# Fitting a nanobody to ribonuclease VapC

The surface covered by this nanobody on ribonuclease VapC, from Spirochaetota, combines nonpolar helical patches, charged side chains and a loop with exposed backbone. All structures here are computer models, and every effect on binding is predicted from them, not measured.

Target: MKTLYLLDTNIVSEPLKPVPDSRVLERLRRCDGMAAIPSVVWHELLFGVIRLPQGAGQRRLHAYLLEVVAPSLPVLAYDDHAAWVHASFRANLETEGKAQGFADGLIAATALANNLILVTRNTQYFRSIPNLNMENWFEA

Starting nanobody: EVQLVESGGGLVQAGGSLGLSCSASGLISSIFNMGWYRQAPGKQREFVARIFRNGVTDYADTVKGRFTISRDNAKNTVYLQMNSLKPEDTAVYYCSSLDTNFRQYWGQGTLVTVSS

Predicted complex (target, then binder):
Amino acid sequence: MKTLYLLDTNIVSEPLKPVPDSRVLERLRRCDGMAAIPSVVWHELLFGVIRLPQGAGQRRLHAYLLEVVAPSLPVLAYDDHAAWVHASFRANLETEGKAQGFADGLIAATALANNLILVTRNTQYFRSIPNLNMENWFEA
Amino acid sequence: EVQLVESGGGLVQAGGSLGLSCSASGLISSIFNMGWYRQAPGKQREFVARIFRNGVTDYADTVKGRFTISRDNAKNTVYLQMNSLKPEDTAVYYCSSLDTNFRQYWGQGTLVTVSS
């Protein structure tokens, strides 16, 4: 199977919520083997675990990452190609006076460098980045 | 594939107690969590309680201190002990599980009626 999708943190976190969105769950299941996460999203997930107080809650989230996320979702590095792509659109956006969050830029650059569809709940935050294909799995 | 069968529903007076159970069968090694949801007439289905593979439990604020979820791994059965029941706890209670492939399973539900 070829990777087609790059998942943002909000998509990866959805299954752990008490009442997960059924469309997100169905898409995650149907896209098995075709989805990945950027290294910055993996960092955000691990940071979320590490910052929790030691105890059952931390162990639950950590088990989710090891037993569900890591076996099913490869991690894609922010490499030198992504850095070239990122620098280019970041410079253009700054010339146009359009602020872009640095972490969101890392995510978008990883998607663009690998020709992937970015899957996020917050498509508005990426709208100014040219040529970025996006889907919101919380919507029909 | 996982199949879930609930039991234990019925009619109970306010302030009373009732226990529910949910037996899982099929590919149970893939289950990541099991839990209970409820749906009152005309309302959206809401979370009640769940238990994870590592034994961690999670409760809705509306049931904390009154409901207890537990598990018997030898029987692949999850229990919901409901104490201090209120008329607003009246609902169809559904057992649910999530597996490691993001598939969510549901039982057929069991009716709990709490009379005043």

Numbering is sequential along each chain. The binder's CDR1 rests on the target helix bearing Ala63, Tyr64, Glu67 and Val68. CDR2 and the framework meet target Leu16 to Pro18, while CDR3 covers Pro15, Leu25 and Leu28. Each mutant is made from the running best, initially this design, and compared with it.

## 1. R50N + D58L

R50N + D58L: probably a much worse binder. In CDR2, Arg50 hydrogen-bonds to the backbone of target Leu16 and Lys17, and Asp58 grazes target Arg60. The mutant has no reliable modelled pose. Asparagine may be too short to reach that backbone, though leucine also removes a complementary charge.

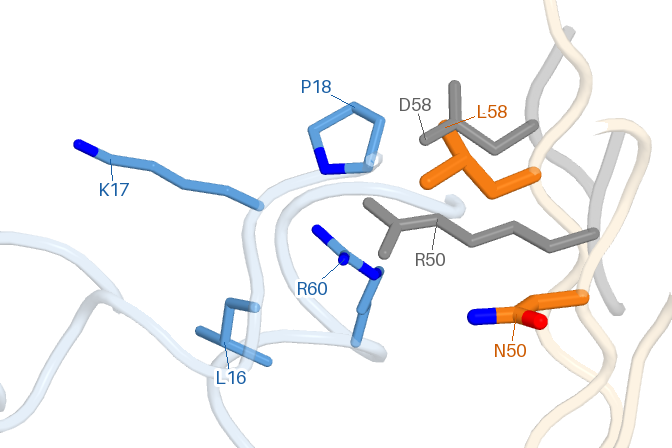
R50N + D58L near Leu16, Lys17, Pro18 and Arg60, with old side chains gray, new ones orange and target residues blue. Each close-up shows one of several predicted models, with close polar atoms joined by dashes; the text goes by what most predictions agree on, which may be fewer bonds.

## 2. T100F + R103E

T100F + R103E is expected to weaken binding greatly. In CDR3, Thr100 brushes target Glu67 and Val68, while Arg103 lies against the similarly charged target Arg29. Reversing that charge looks sensible, yet the mutant cannot be placed with confidence. Either replacement could be responsible.

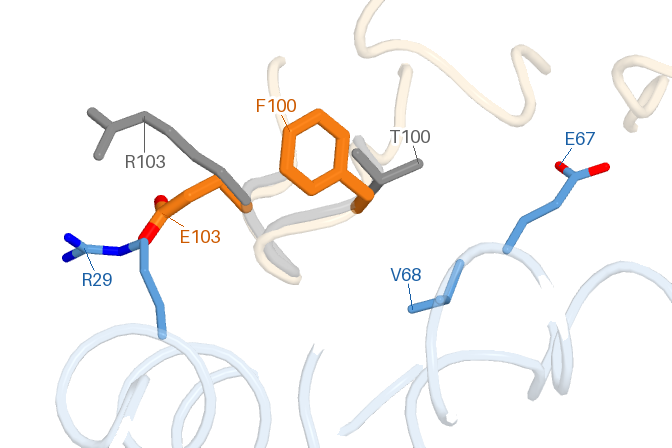
T100F + R103E laid onto the earlier pose, beside target Arg29, Glu67 and Val68.

## 3. R50V + Q104Y

Relative to the running best, R50V + Q104Y sharply weakens the predicted association. Valine's side chain cannot make Arg50's hydrogen bonds, and tyrosine adds bulk where Gln104 of CDR3 meets target Leu25. No dependable pose emerges, and the two effects cannot be separated.

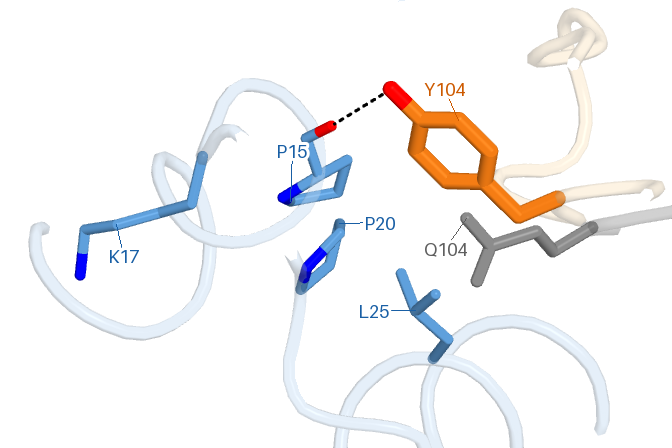
Q104Y with target Pro15, Lys17, Pro20 and Leu25.

## 4. L98F + N101Q

As modelled, L98F + N101Q is a loss for binding. Leu98 in CDR3 touches target Pro15 and Leu25; phenylalanine keeps only Pro15. Gln101, like the asparagine before it, skims target Arg29 and Asp32. Binder Phe102 gains target Ser72, but the rigid ring at 98 may fit too poorly for that to compensate.

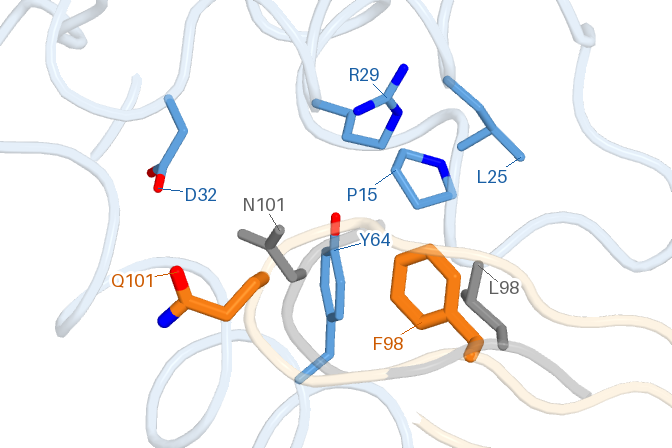
L98F + N101Q among target Pro15, Leu25, Arg29, Asp32 and Tyr64.

## 5. R53W

The R53W mutant shows greatly reduced predicted binding. Arg53 in CDR2 forms a salt bridge with target Glu67, which neutral tryptophan cannot replace, and the pose becomes uncertain. This lone replacement suggests that the charge pair matters, although added bulk could contribute.

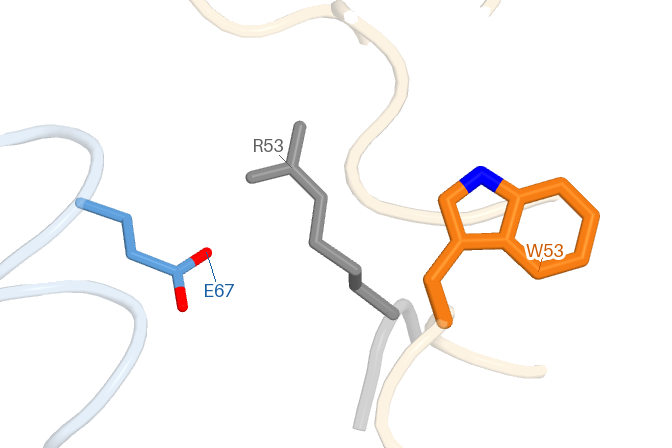
R53W laid onto the earlier pose, beside target Glu67.

## 6. R53F + N54L

The sequence containing R53F + N54L is predicted to bind far more loosely. Phenylalanine also gives up the bridge to target Glu67, while leucine replaces an asparagine that only grazes target Arg59. The lack of a convincing pose again fits a need for charge at 53.

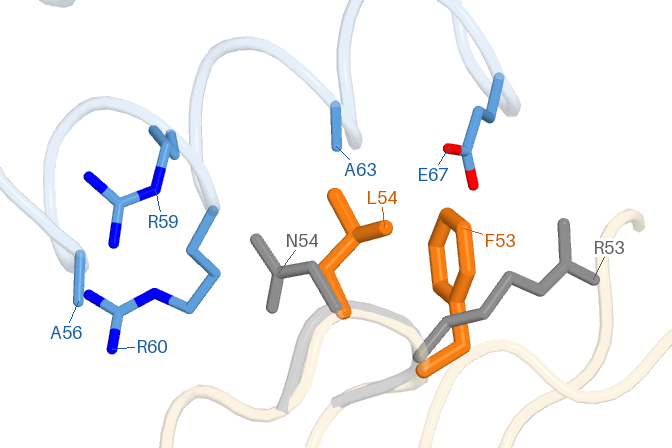
R53F + N54L laid onto the earlier pose, near target Arg59, Arg60, Ala63 and Glu67.

## 7. L98M

L98M: probably a better binder. Methionine keeps target Leu25 but loses Pro15, and binder Gln104 slips off Leu25, so the contacts do not explain the gain. A flexible, unbranched chain may simply settle more comfortably here. This mutant becomes the running best.

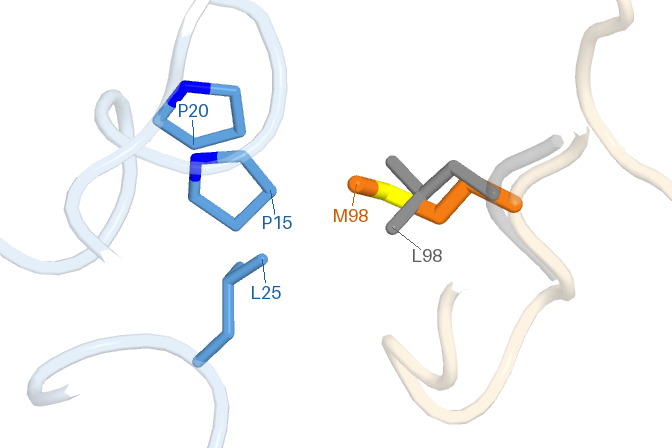
L98M with target Pro15, Pro20 and Leu25.

## 8. V56E + F102P

V56E + F102P is expected to weaken binding severely. Val56 in CDR2 sits against target Ala56, Arg59 and Arg60, and Phe102 in CDR3 covers target Pro15, Leu28 and Val68. No credible pose remains. Proline removes the ring and constrains the loop, a plausible cause, though glutamate may share the blame.

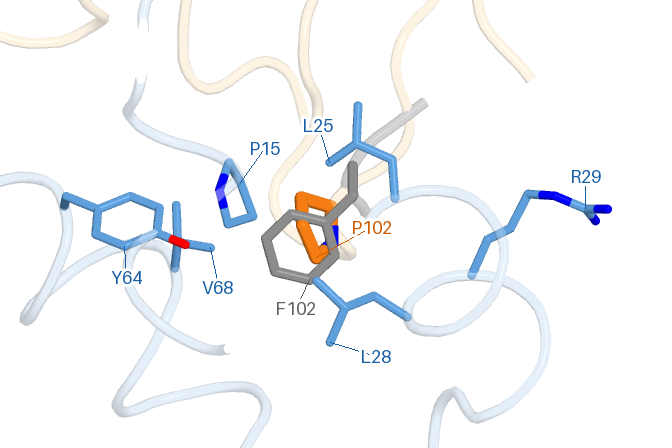
F102P amid target Pro15, Leu25, Leu28, Arg29, Tyr64 and Val68.

## 9. F52Y

Relative to the running best, F52Y greatly weakens the computed association. Phe52 in CDR2 lies against target Leu16 and Arg60. Tyrosine adds only a hydroxyl, yet the mutant has no trustworthy pose, leaving no new contacts to explain the loss in this background.

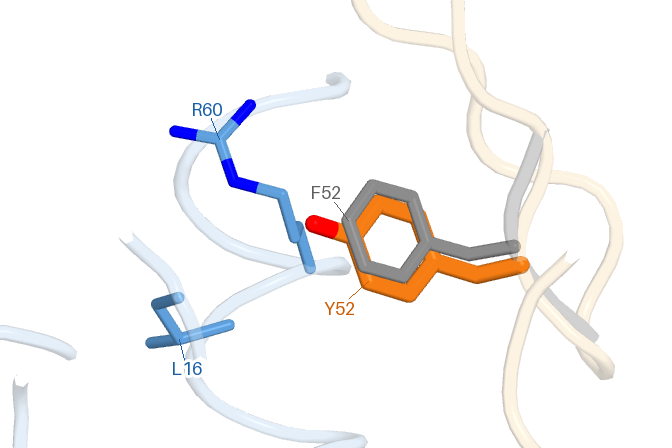
F52Y beside target Leu16 and Arg60.

## 10. N33F + R103G

By prediction, N33F + R103G is a gain for binding. In CDR1, Asn33 has no steady contact, whereas phenylalanine just reaches target Pro15. Glycine removes the positive charge beside target Arg29, probably relieving repulsion.

Nearby, binder Met98 picks up Pro15, Phe102 meets Arg29, and Thr100 forms a backbone hydrogen bond with target Ser72, while binder Val56 loses Arg60. Neither replacement can be credited alone; both enter the running best.

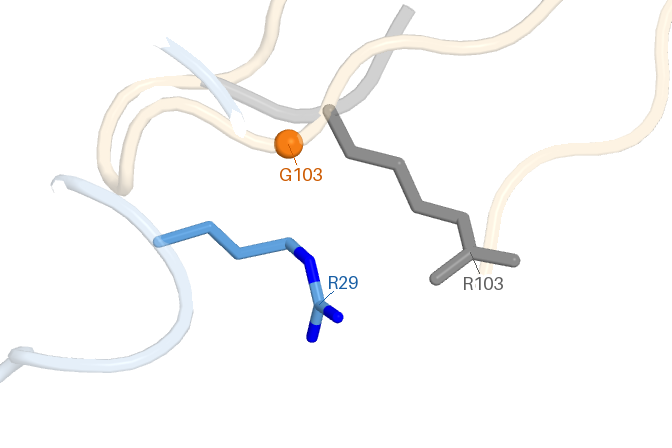
R103G beside target Arg29.

## 11. M34V + D99S

The M34V + D99S mutant shows improved predicted binding. Neither position 34 in CDR1 nor 99 in CDR3 touches the target steadily, before or after. Any benefit is presumably indirect, perhaps through loop shape or overall charge. Both replacements are carried forward.

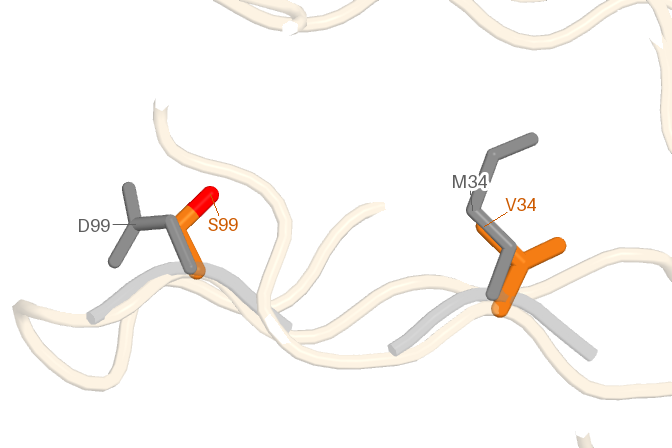
M34V + D99S, with no target residue close enough to be drawn.

## 12. F33W + R50M

The sequence containing F33W + R50M is predicted to bind much more loosely. Trp33 gains a hydrogen bond to the backbone of target Pro15, and binder Val56 picks up Arg59. Met50, however, has no steady contact: Arg50's bonds to target Leu16 and Lys17 vanish, along with its unfavorable proximity to Arg60. Those lost bonds plausibly outweigh the gains.

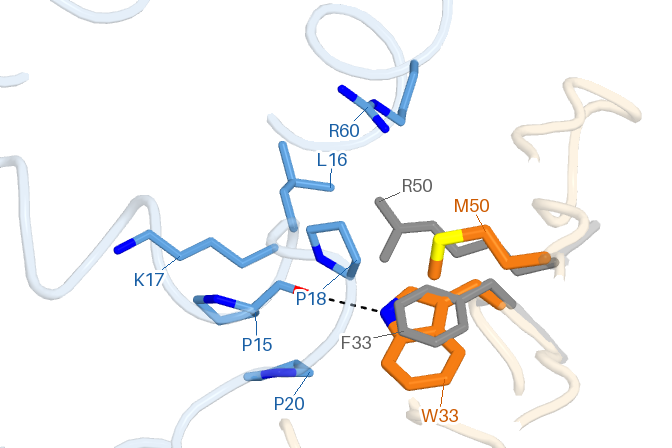
F33W + R50M near target Pro15, Leu16, Lys17, Pro18 and Arg60.

## 13. D58R + T100D

D58R + T100D: probably a far worse binder. In the running best, Asp58 forms a salt bridge with target Arg60, and Thr100 rests on target Val68. The replacements would set like charges together and put a carboxylate against nonpolar surface. Either could explain why no reliable pose is found.

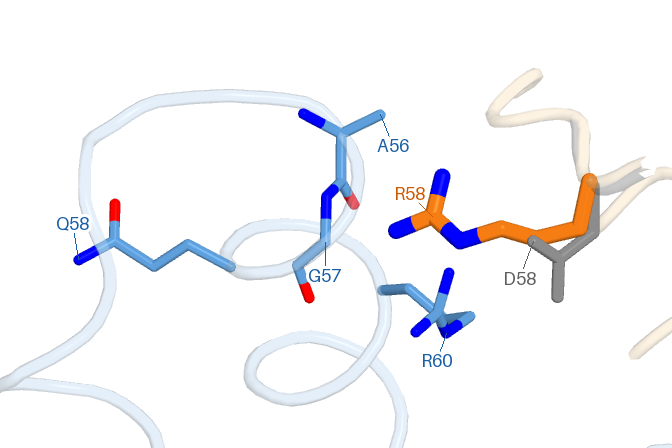
D58R laid onto the earlier pose, near target Ala56, Gly57, Gln58 and Arg60.

## 14. F102L

F102L is expected to weaken binding greatly. Phe102 now spans target Pro15, Leu28, Arg29, Tyr64 and Val68; leucine loses Arg29 and Tyr64. Elsewhere, framework Tyr37 leaves target Val19 and binder Gln104 leaves Leu25, contacts present in the running best. Hydrophobicity alone appears insufficient: this site seems to need the ring's breadth.

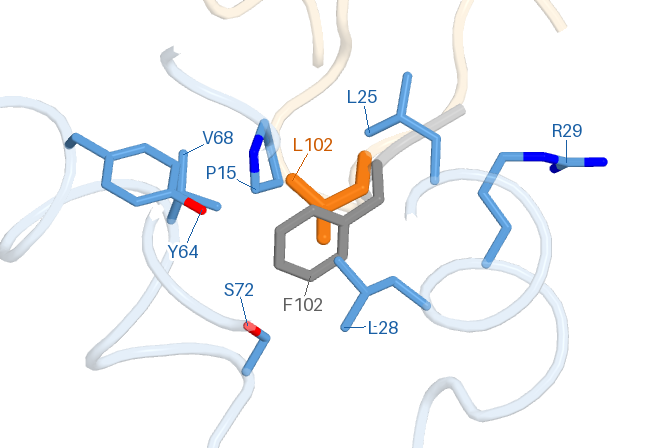
F102L amid target Pro15, Leu28, Arg29, Tyr64 and Val68.

## 15. F32G + F102Y

Relative to the running best, F32G + F102Y drastically weakens the predicted association. Glycine removes the CDR1 ring covering target Ala63, Tyr64, Glu67 and Val68, while tyrosine brings a hydroxyl into the largely nonpolar site at 102. The pose is unresolved, and neither replacement is tested alone.

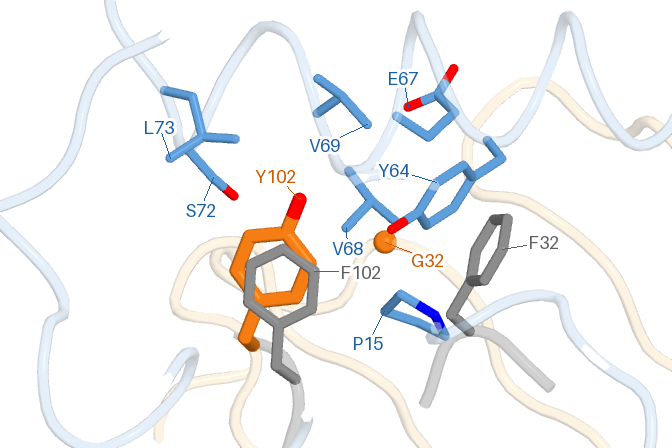
F32G + F102Y near target Pro15, Tyr64, Glu67, Val68 and Ser72.

## 16. R50E + M98W

As computed, R50E + M98W is a heavy loss for binding. Glutamate could complement target Arg60 but cannot donate Arg50's hydrogen bonds to the target backbone. Tryptophan may crowd target Pro15 and Leu25, where Met98 fits. With no dependable pose, both explanations remain open.

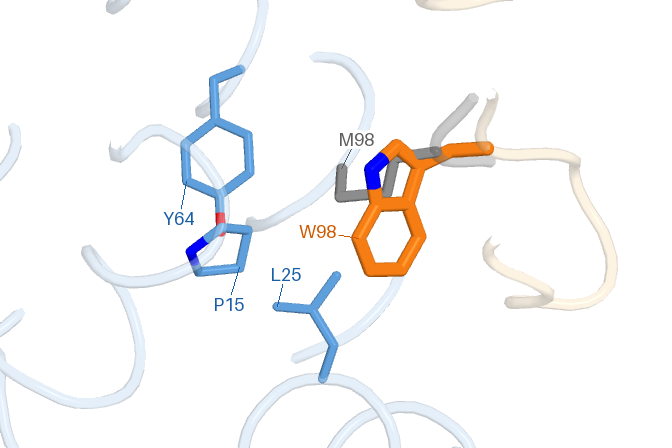
M98W laid onto the earlier pose, near target Pro15, Leu25 and Tyr64.

## 17. F33N + M98W

The F33N + M98W mutant shows much poorer predicted binding. Asparagine undoes the replacement that lightly touches target Pro15, and tryptophan again displaces methionine. No firm pose results. Since earlier designs hold a pose with Asn33, bulk at 98 is the likelier culprit.

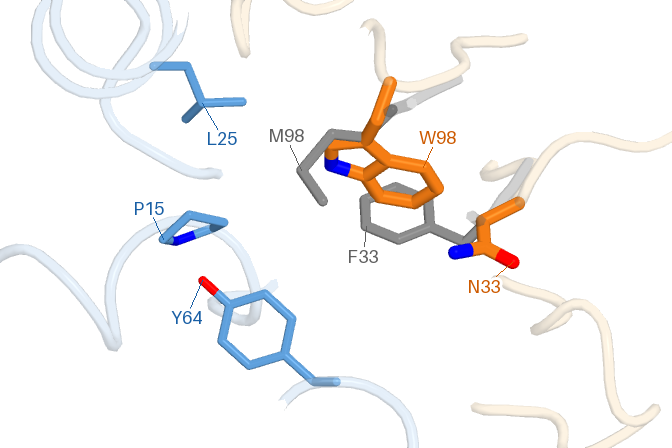
F33N + M98W laid onto the earlier pose, near target Pro15, Leu25 and Tyr64.

## 18. F52Y + D58Q

The sequence containing F52Y + D58Q is predicted to bind about as tightly as the running best. Tyr52 keeps target Leu16 and Arg60, and Gln58 rests against Arg60 without Asp58's salt bridge. Binder Arg50 escapes its like-charge contact with Arg60 and gains a hydrogen bond to the backbone of target Pro18, perhaps offsetting that loss.

Unlike in mutant 9, tyrosine is tolerated, so its effect seems to depend on the surrounding sequence. The running best stands.

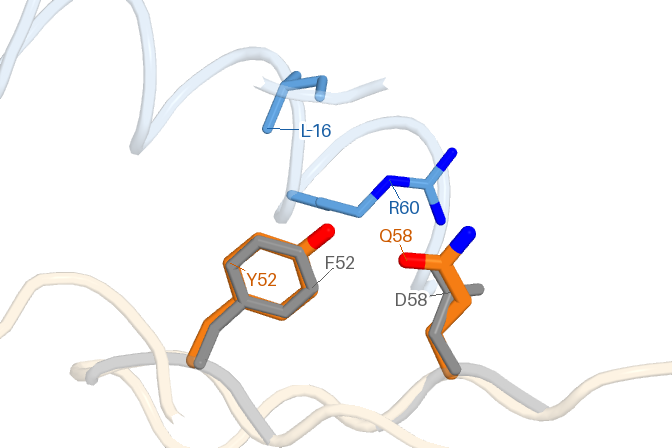
F52Y + D58Q beside target Leu16 and Arg60.

## The resulting design

The best design overall is mutant 11, carrying N33F + M34V + L98M + D99S + R103G. Its interface is modelled with confidence, and it is predicted to bind far better than the start.

Final nanobody: EVQLVESGGGLVQAGGSLGLSCSASGLISSIFFVGWYRQAPGKQREFVARIFRNGVTDYADTVKGRFTISRDNAKNTVYLQMNSLKPEDTAVYYCSSMSTNFGQYWGQGTLVTVSS

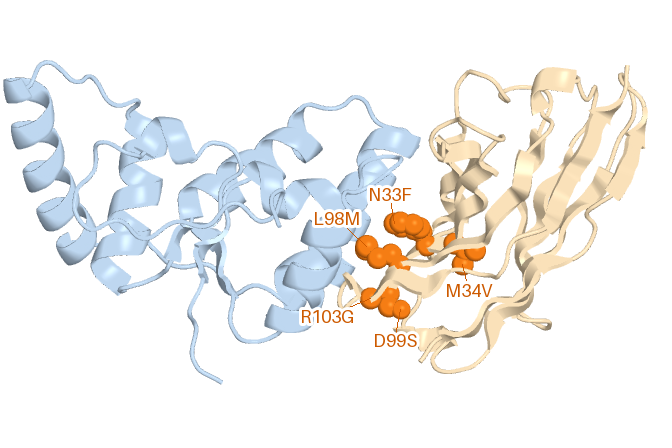
The final complex, with the target pale blue, the binder pale orange and side chains that differ from the start as orange spheres.

## What this target wants

The predictions favor broad nonpolar contact with the helices. Binder Phe102 covers the patch around target Pro15, Leu28, Tyr64 and Val68, with Phe32 alongside and flexible Met98 against Pro15 and Leu25. Phe52 meets target Leu16 and Arg60, while framework Tyr37 and Phe47 hold the loop at Pro18 and Val19.

They also favor well-placed polar groups: binder Arg50 donating hydrogen bonds to the backbone of target Leu16 and Lys17, and Arg53 pairing with target Glu67. Binder Asp58 complements target Arg60, although glutamine serves in the company of Tyr52. Glycine at 103, beside target Arg29, is favored together with Phe33, as is the noncontacting pair Val34 and Ser99.

The predictions argue against shrinking Phe102 or trading Arg53 for an aromatic residue. They also disfavor replacing Arg50 or putting a bulky ring at 98, though that evidence comes only from paired replacements.